The target is the addiction module toxin RelE.

Target sequence: MQVIFDDRGCKSFFKKYNRQKKIIKDLIEKAIVKEVTTGMTKIKLASRKRIKGQKIYEFRLNLGTIGSARIAFSVFKDQATIYFISKDIEKASFSKAFEKILR

Starting nanobody, numbered sequentially along the chain: QVQLVETGGGLVQPGGSLKLSCAASGSVSGINYMGWYRQAPGKQRELVATMSSSGTTFSEDSVKGRFTISRDNAKNTVYLQMNSLKPEDTAVYYCNAVATGRGVIAYWGQGTQVTVSS

A model of the two together, with the target as the first chain:
């Protein structure tokens, strides 16, 4: 699966974690493949809004040595687009921050 | 509507081999991932291996080097070659197919029992 990071929601995170970007991308890909292959039934929507007609999902994941993070993403065919990534694993504050980016 | 038919399960001794097959039929044009999950007694279903239509594979670390996933896209069929089988591999193996077009929809086979026992 091809993983694409949207600059609007991901640039500031990777300013801090640029050296780990390759392993973070790999960990995200593996986690998304597991969610996709089970039909996305265990994770929730990040917003009522859609991007390019696609639902936006969110979940918390372990990024190894940098700890847990939360992502907002969509899937179309063999591509996952990460619209927002944050160390703020609290769903309510994550969702509020993500809604601010969607503007 | 996708139907999945699994074959190839059975009883095998430790160190033995089995090959699982799963054919998809019905509305198969949107299928991207085909693969295998397994569920041992008292455990949660876990991903074993999956392959995209472009040939990208993912597998659990515990089966790497022992299990090989392959596909025949023309037949909409996925295979799992299982070598060096261990008692820990005993489980029901479920075929899994996933459409990732307009939405994400997962389809499941009925499962096939693999038992690794002396």
């Amino acid at each position: 699966m091809q993983v694409i990071f949207d600059d609007r929601g991901c640039k500031s995170f990777f300013k801090k974690y640029n050296r780990q970007k390759k392993i973070i991308k790999d960990l995200i890909e593996k986690a998304i493949v597991k969610e996709v292959t089970t039909g996305m039934t265990k994770i929730k929507l990040a917003s009522r809004k859609r991007i390019k007609g696609q639902k936006i999902y969110e979940f918390r994941l372990n990024l190894g040595t940098i700890g847990s993070a939360r992502i907002a993403f969509s899937v179309f065919k063999d591509q996952a687009t990460i619209y927002f990534i944050s160390k703020d694993i609290e769903k309510a504050s994550f969702s509020k921050a993500f809604e601010k980016i969607l503007r | 509507q996708v139907q999945l038919v699994e074959t190839g399960g059975g009883l095998v001794q430790p160190g033995g081999s089995l090959k699982l097959s799963c054919a998809a039929s019905g509305s198969v044009s949107g299928i991207n991932y085909m693969g295998w999950y397994r569920q041992a007694p008292g455990k949660q279903r876990e991903l074993v291996a999956t392959m995209s239509s472009s040939g990208t594979t993912f597998s659990e670390d515990s089966v790497k080097g022992r299990f090989t996933i392959s596909r025949d896209n023309a037949k909409n069929t996925v295979y799992l070659q299982m070598n060096s089988l261990k008692p820990e591999d005993t489980a029901v193996y479920y075929c899994n197919a996933v459409a990732t077009g307009r939405g994400v929809i997962a389809y499941w086979g009925q499962g096939t029992q693999v038992t690794v026992s002396s």

Every structure here, and every gain, loss or lack of change in binding, is a computed estimate rather than a measurement.

## Mutant 1: positions 56, 58 and 96

For the mutant with T56->E, F58->V and N96->D, predicted binding deteriorates sharply relative to the template, the best design so far and for now the starting nanobody. In the template, CDR2 residue F58 rests on target E29, K30 and V33, T56 grazes target M1, and CDR3 residue N96 hydrogen bonds to the backbone of target T37. The mutant has no reliable pose, so we can only infer that shrinking the ring or adding acids suits this surface poorly.

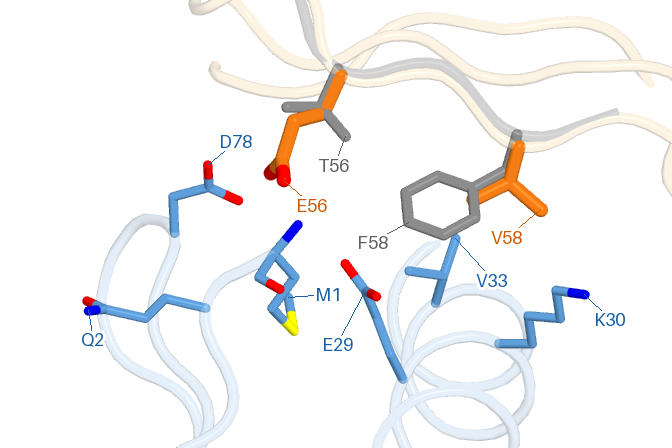
F58->V and T56->E, laid onto the template's pose near target M1, E29, K30 and V33, with old side chains gray, new ones orange and target residues blue. In every panel, a dashed line is a polar contact in that particular model; some don't hold up in repeat predictions, and the text doesn't count them.

## Mutant 2: position 50

The T50->S mutant is predicted to bind far less tightly than the template. In CDR2, T50 packs against target T37, which serine hardly reaches. The binder's Y33 also loses its packing on that residue. Serine keeps the hydroxyl but lacks threonine's methyl group, so the methyl appears to be important for a close fit.

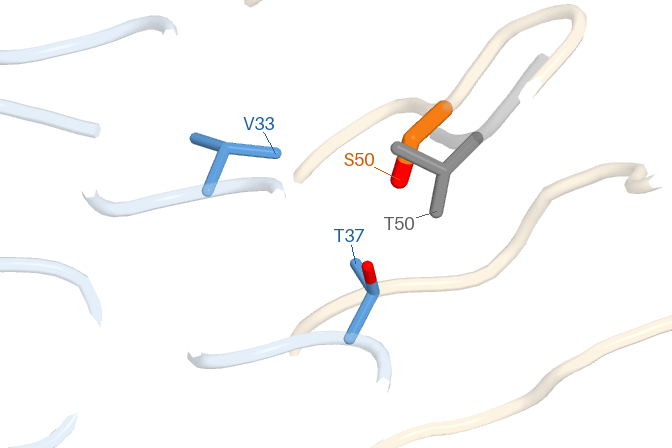
T50->S beside target V33 and T37.

## Mutant 3: positions 33, 56 and 100

With Y33->S, T56->N and T100->N, predicted binding goes down. In CDR1, Y33 packs on target M1 and T37 and hydrogen bonds to D78 and the M1 backbone; serine keeps only a faint touch on T37. N56 stays marginal, while N100 in CDR3 still bonds to the backbone of target K77 and adds a bond to that of V75. The missing ring is the likeliest cause, though it is not tested alone.

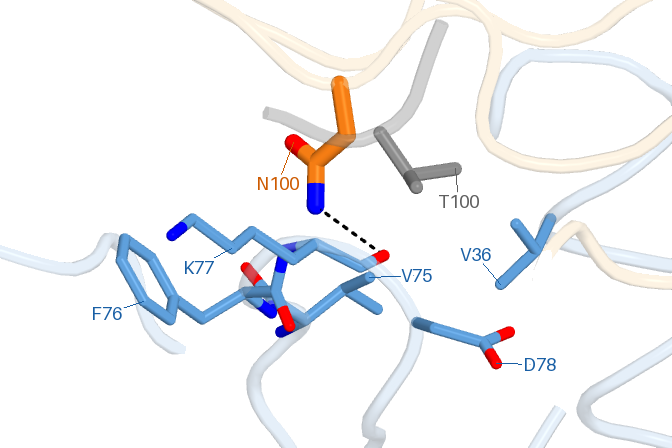
T100->N among target V36, V75, F76, K77 and D78.

## Mutant 4: positions 52, 58 and 96

For S52->R, F58->K and N96->L, the predicted outcome is a large loss of affinity. No dependable pose emerges. In the template, S52 of CDR2 only brushes target D78. Lysine at 58 puts a charge where a ring lay against target V33, and leucine at 96 has no polar group to offer the T37 backbone. Either could plausibly outweigh any attraction between the new arginine and D78.

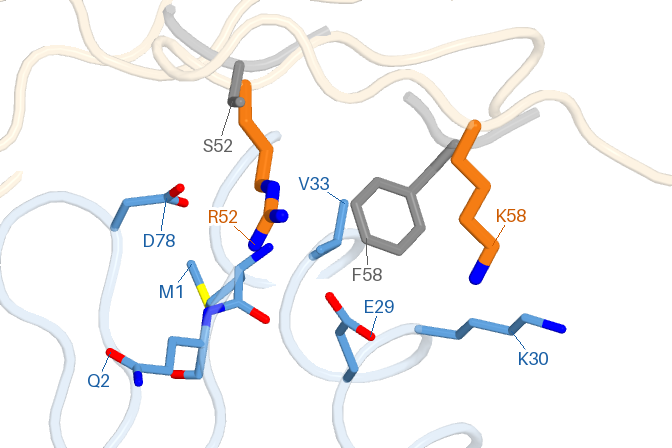
F58->K and S52->R, laid onto the template's pose near target E29, K30, V33 and D78.

## Mutant 5: position 101

Introduced into the template, G101->L produces no net change in predicted binding. This CDR3 glycine barely meets target Q54 and F76, whereas leucine packs on F76 and K77. There is evidently room for a side chain, but extra contact need not mean a better design. The template keeps glycine.

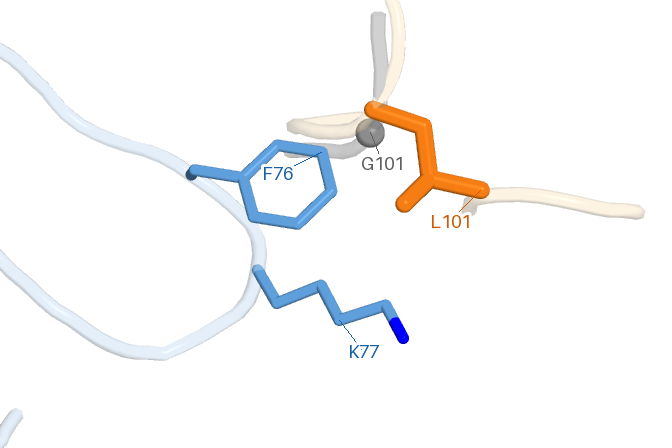
G101->L beside target F76 and K77.

## Mutant 6: positions 56, 100 and 102

For the mutant with T56->S, T100->M and R102->W, predicted binding deteriorates. M100 spreads over target M1, V36, V75 and K77 and keeps the main-chain pairing with K77, but loses threonine's additional hydrogen bond to that backbone. W102 reaches target G53, where arginine had no lasting contact, and S56 remains marginal. Meanwhile, binder residues A106 and W108 come off target T38. The added bulk may shift CDR3 away from its established contacts.

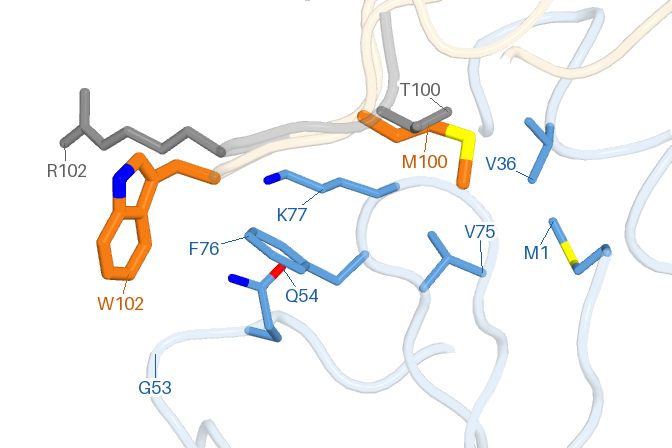
T100->M and R102->W near target M1, V36, G53, V75 and K77.

## Mutant 7: positions 96, 98 and 101

The mutant with N96->R, V98->D and G101->D is predicted to bind far less tightly than the template. It cannot be placed with confidence. In the template, N96 and V98 of CDR3 lie against the target helix at V36 and T37, while G101 hardly participates. Forcing charged groups against that uncharged patch would probably cost them their water with little in return.

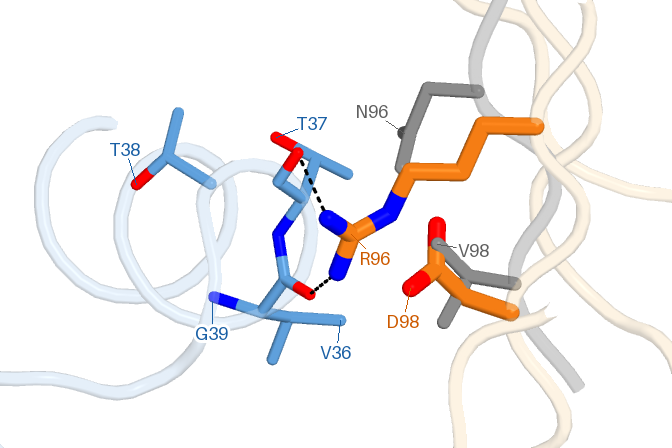
N96->R and V98->D near target V36, T37, T38 and G39.

## Mutant 8: position 32

With N32->T, predicted binding goes up. This CDR1 asparagine hydrogen bonds to the backbone of target K77. Threonine gives up that bond and packs on K77 and D78, while the binder's T100 gains packing on target V75. A compact, branched side chain seems to fit this target loop better. This mutant becomes the template.

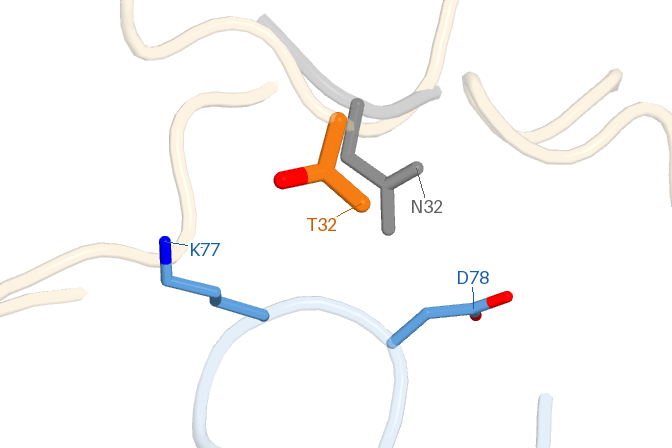
N32->T beside target K77 and D78.

## Mutant 9: positions 52, 98 and 100

For S52->K, V98->S and T100->Q, the predicted outcome is essentially unchanged affinity. K52 turns a hydrogen bond with target D78 into a salt bridge. S98 keeps valine's packing partners and adds a bond to the backbone of target V36. Q100, however, leaves target V75 and K77 for V36 and D78, and the binder's S54 loses its bond to D78. Gains and losses may cancel, and the changes are not kept.

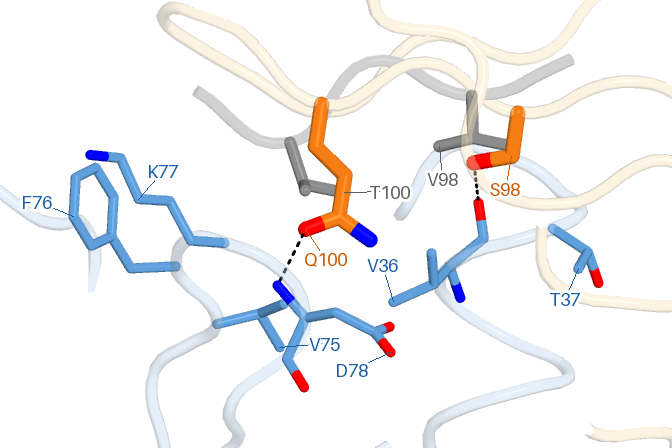
T100->Q and V98->S near target V36, T37, K77 and D78.

## Mutant 10: position 56

Introduced into the template, T56->S leaves predicted binding about level. Threonine only skims target M1 and D78, while serine hydrogen bonds to D78. A bond at the rim may be worth little because water can satisfy the same groups. The template keeps threonine.

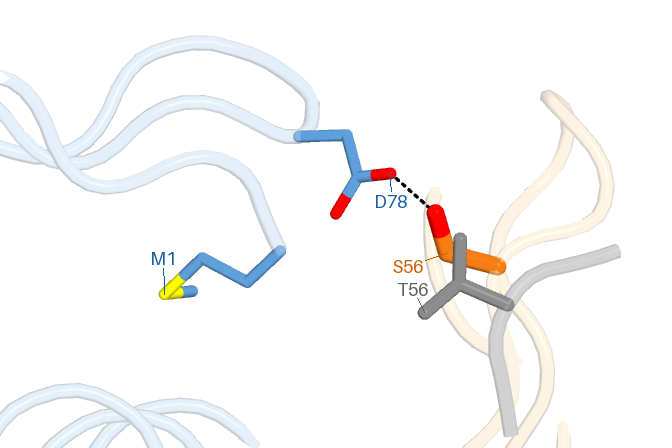
T56->S beside target M1 and D78.

## Mutant 11: positions 33, 58 and 101

For the mutant with Y33->F, F58->Y and G101->R, predicted binding improves. F33 loses the hydrogen bond to target D78 but adds V33 to its packing on M1, V36 and T37. Y58 retains the contact with target V33, packs on E29, and hydrogen bonds to E29 and the M1 backbone. R101 lies against target K77 despite their like charges. Both rings survive, with a hydroxyl removed from a largely nonpolar setting and added where polar partners are available. That may explain the gain, but no change can be credited alone. All three enter the template.

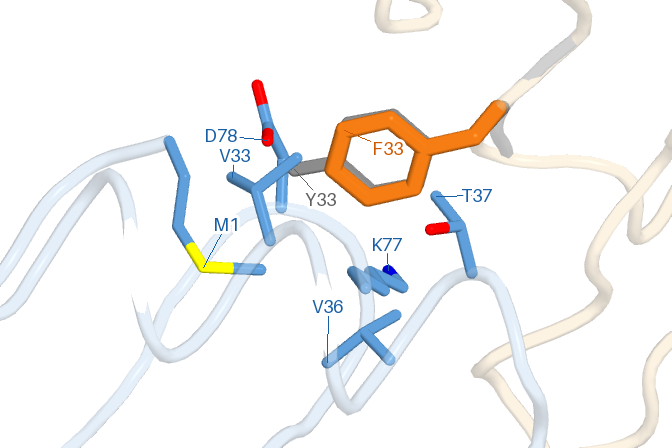
Y33->F among target M1, V33, V36, T37 and D78.

## Mutant 12: position 56

The T56->S mutant of this new template is predicted to bind about as tightly as the template itself. Threonine again just grazes target M1, and this time serine bonds to the M1 backbone. The partner differs, yet the rim hydrogen bond still brings no clear benefit, and the change is not kept.

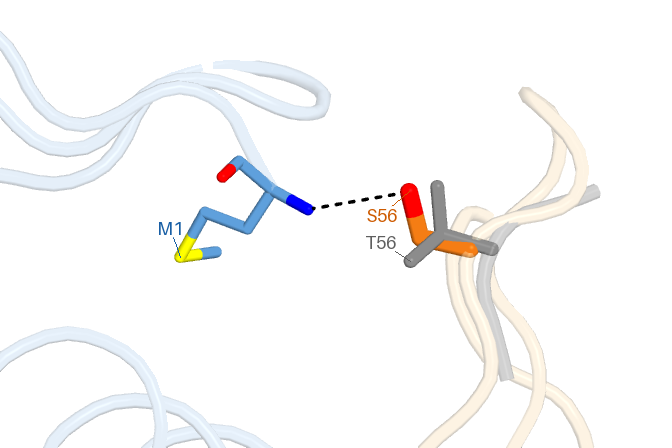
T56->S beside target M1.

## Mutant 13: position 106

With A106->H, predicted binding goes down steeply. This CDR3 alanine sits against target T38. Histidine packs on T37 and T38 and bonds to the V36 backbone, but other binder residues pay for it: T50 leaves target T37, N96 loses its backbone bond there, and V98 leaves V36. The ring probably wedges into a space suited to a methyl group.

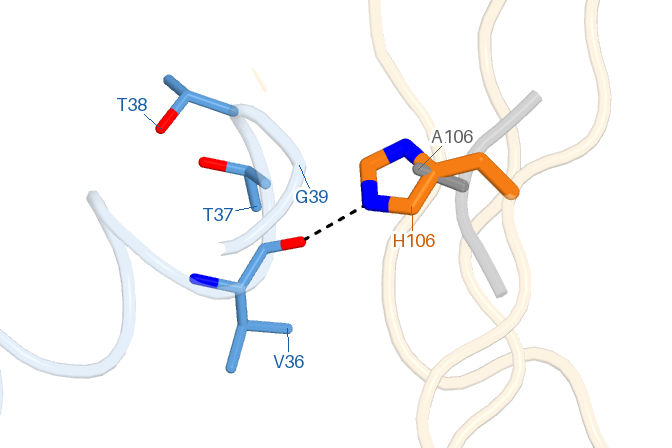
A106->H beside target V36, T37, T38 and G39.

## Mutant 14: positions 56, 57 and 98

For T56->S, T57->I and V98->A, the predicted outcome is a gain of affinity. S56 bonds to the backbone of target M1, and position 57 has no persistent target contact before or after. A98 keeps valine's packing on target V36 but not on T37. Elsewhere, binder T32 settles on target K77, and framework residues L47 and W108 on target K34 and T38. Since T56->S alone is neutral, the other changes probably matter, perhaps because a smaller residue at 98 lets the surfaces close. All three are carried forward.

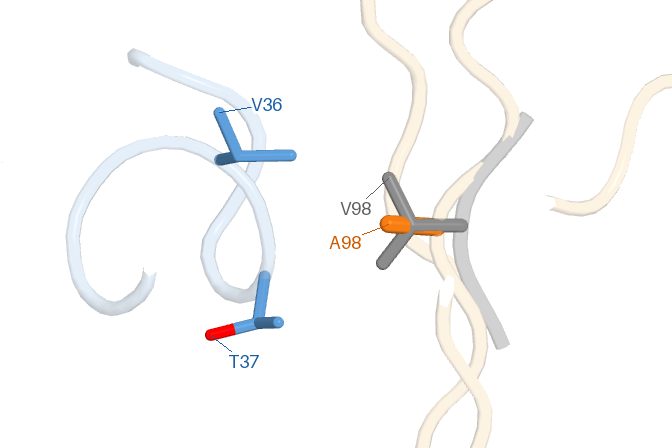
V98->A beside target V36 and T37.

## Mutant 15: positions 33, 58 and 100

Introduced into the template, F33->V, Y58->G and T100->I produce a large loss in predicted binding. Of the ring's partners, valine at 33 keeps only target T37, and glycine at 58 makes no stable contact. I100 packs on target V36, V75 and F76 but forfeits the hydrogen bonds to K77. Both aromatic rings and a polar anchor go at once, so their separate costs are unknown.

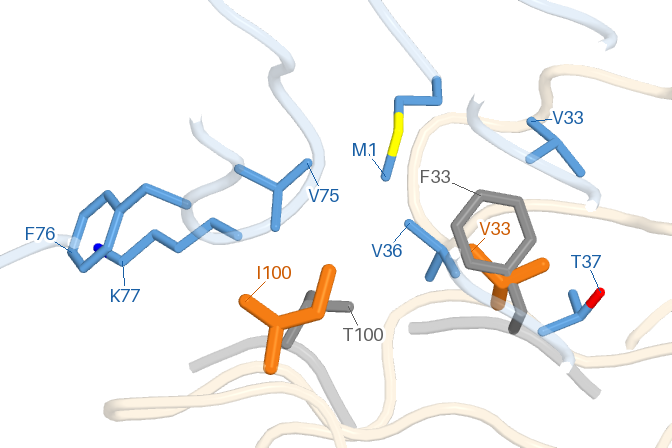
T100->I and F33->V near target M1, V33, V36, T37, V75 and K77.

## Mutant 16: position 56

For the S56->Y mutant, predicted binding persists about unchanged. Tyrosine trades serine's bond to the backbone of target M1 for packing on M1, E29 and V33. In turn, the binder's Y58 loses its own bond to M1, and F33 loses target V33. The new ring seems to compete with its neighbors for the same surface. Serine stays.

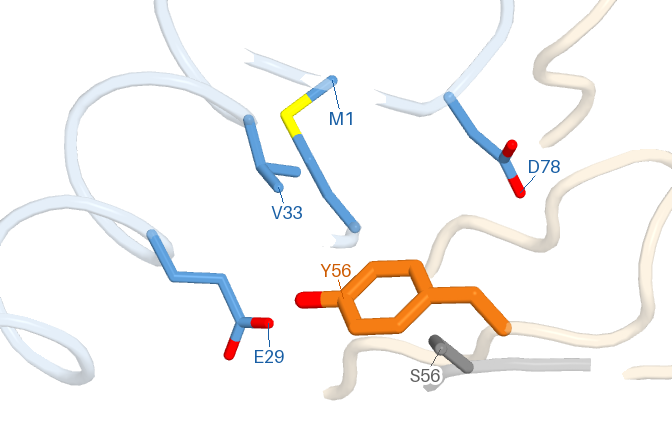
S56->Y near target M1, E29, V33 and D78.

## Mutant 17: positions 32, 58 and 104

The mutant with T32->M, Y58->F and V104->I is predicted to bind less tightly than the template. M32 packs on target V36 and K77 but not D78. F58 still packs but cannot make tyrosine's hydrogen bonds. In CDR3, I104 keeps target V36, M40 and V75 and loses G39. The unchanged T100 also loses its bonds to target K77, which suggests crowding by the larger residues, though the missing hydroxyl may contribute too.

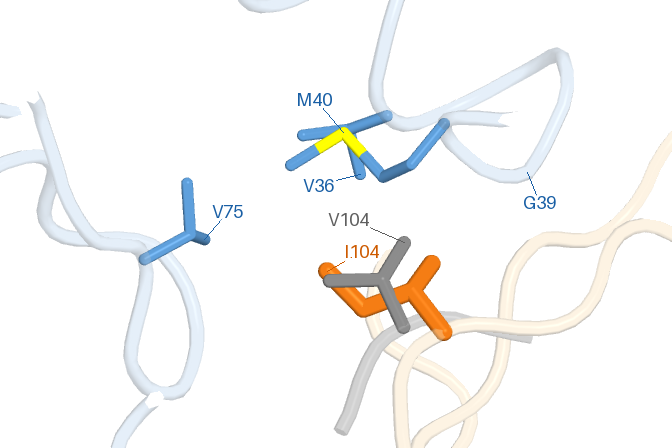
V104->I among target V36, G39, M40 and V75.

## Mutant 18: positions 96, 100 and 101

With N96->T, T100->L and R101->F, predicted binding goes down sharply. T96 scarcely reaches target T37 and lacks asparagine's bond to its backbone. L100 keeps the main-chain pairing with target K77 but loses the additional hydrogen bond. F101 packs on K77 without arginine's like charge. Any relief from that repulsion is apparently outweighed, plausibly by the lost backbone bonds.

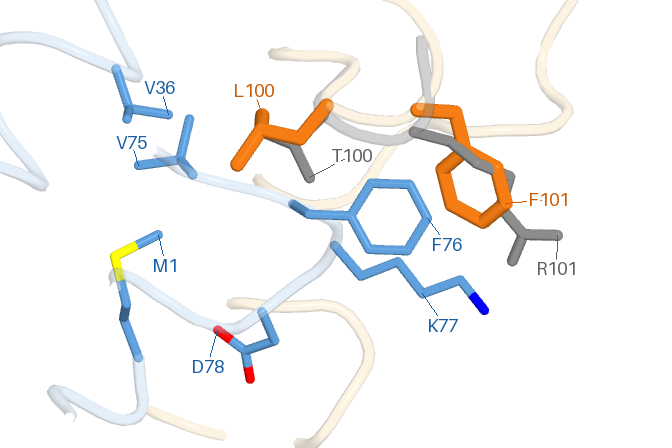
T100->L and R101->F near target V36, V75, F76 and K77.

## Mutant 19: position 50

For T50->D, the predicted outcome is a large loss of affinity. Threonine packs on target T37, and with aspartate no credible pose is found. Like serine, aspartate lacks the methyl group, and it also brings a charge to a close contact. Both results suggest that this spot needs a snug, uncharged side chain.

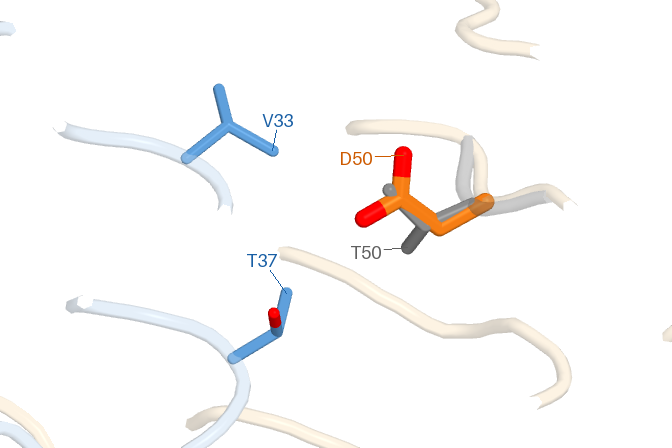
T50->D, laid onto the template's pose beside target V33 and T37.

## What the predictions favor

The best design overall is mutant 14, which carries N32->T, Y33->F, T56->S, T57->I, F58->Y, V98->A and G101->R. It is predicted to bind far better than the starting nanobody, with a confidently modelled interface.

Its sequence: QVQLVETGGGLVQPGGSLKLSCAASGSVSGITFMGWYRQAPGKQRELVATMSSSGSIYSEDSVKGRFTISRDNAKNTVYLQMNSLKPEDTAVYYCNAAATRRGVIAYWGQGTQVTVSS

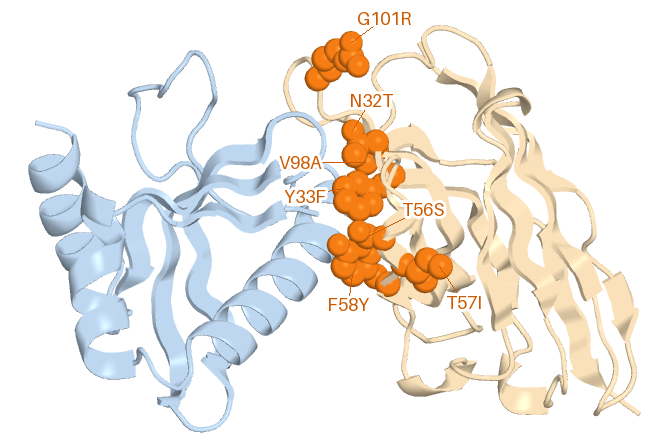
The final complex, with the target pale blue, the binder pale orange and the side chains that differ from the start as orange spheres.

Against the target helix at V36, T37 and T38, the predictions favor a close, uncharged fit. Single changes give the clearest evidence: keep threonine at binder position 50 and a small residue at 106. Position 98 does well with alanine, V104 covers the neighboring nonpolar patch, and framework residues Y37 and W108 complete the packing. N96 supplies a backbone hydrogen bond, and every mutant replacing it fares far worse, though always with other changes present.

Over target M1, E29 and V33, the predictions favor aromatic rings at binder positions 33 and 58, with phenylalanine and tyrosine the best pair tried. Along target V75 to D78, they favor threonine at 32 for packing and at 100 for backbone hydrogen bonding, with serines at 52 and 54 meeting D78. Binder positions 56 and 101 are more tolerant, and added contacts there bring little on their own.

Avoid removing the rings, placing charges against target V36 and T37, or adding bulk that displaces existing contacts.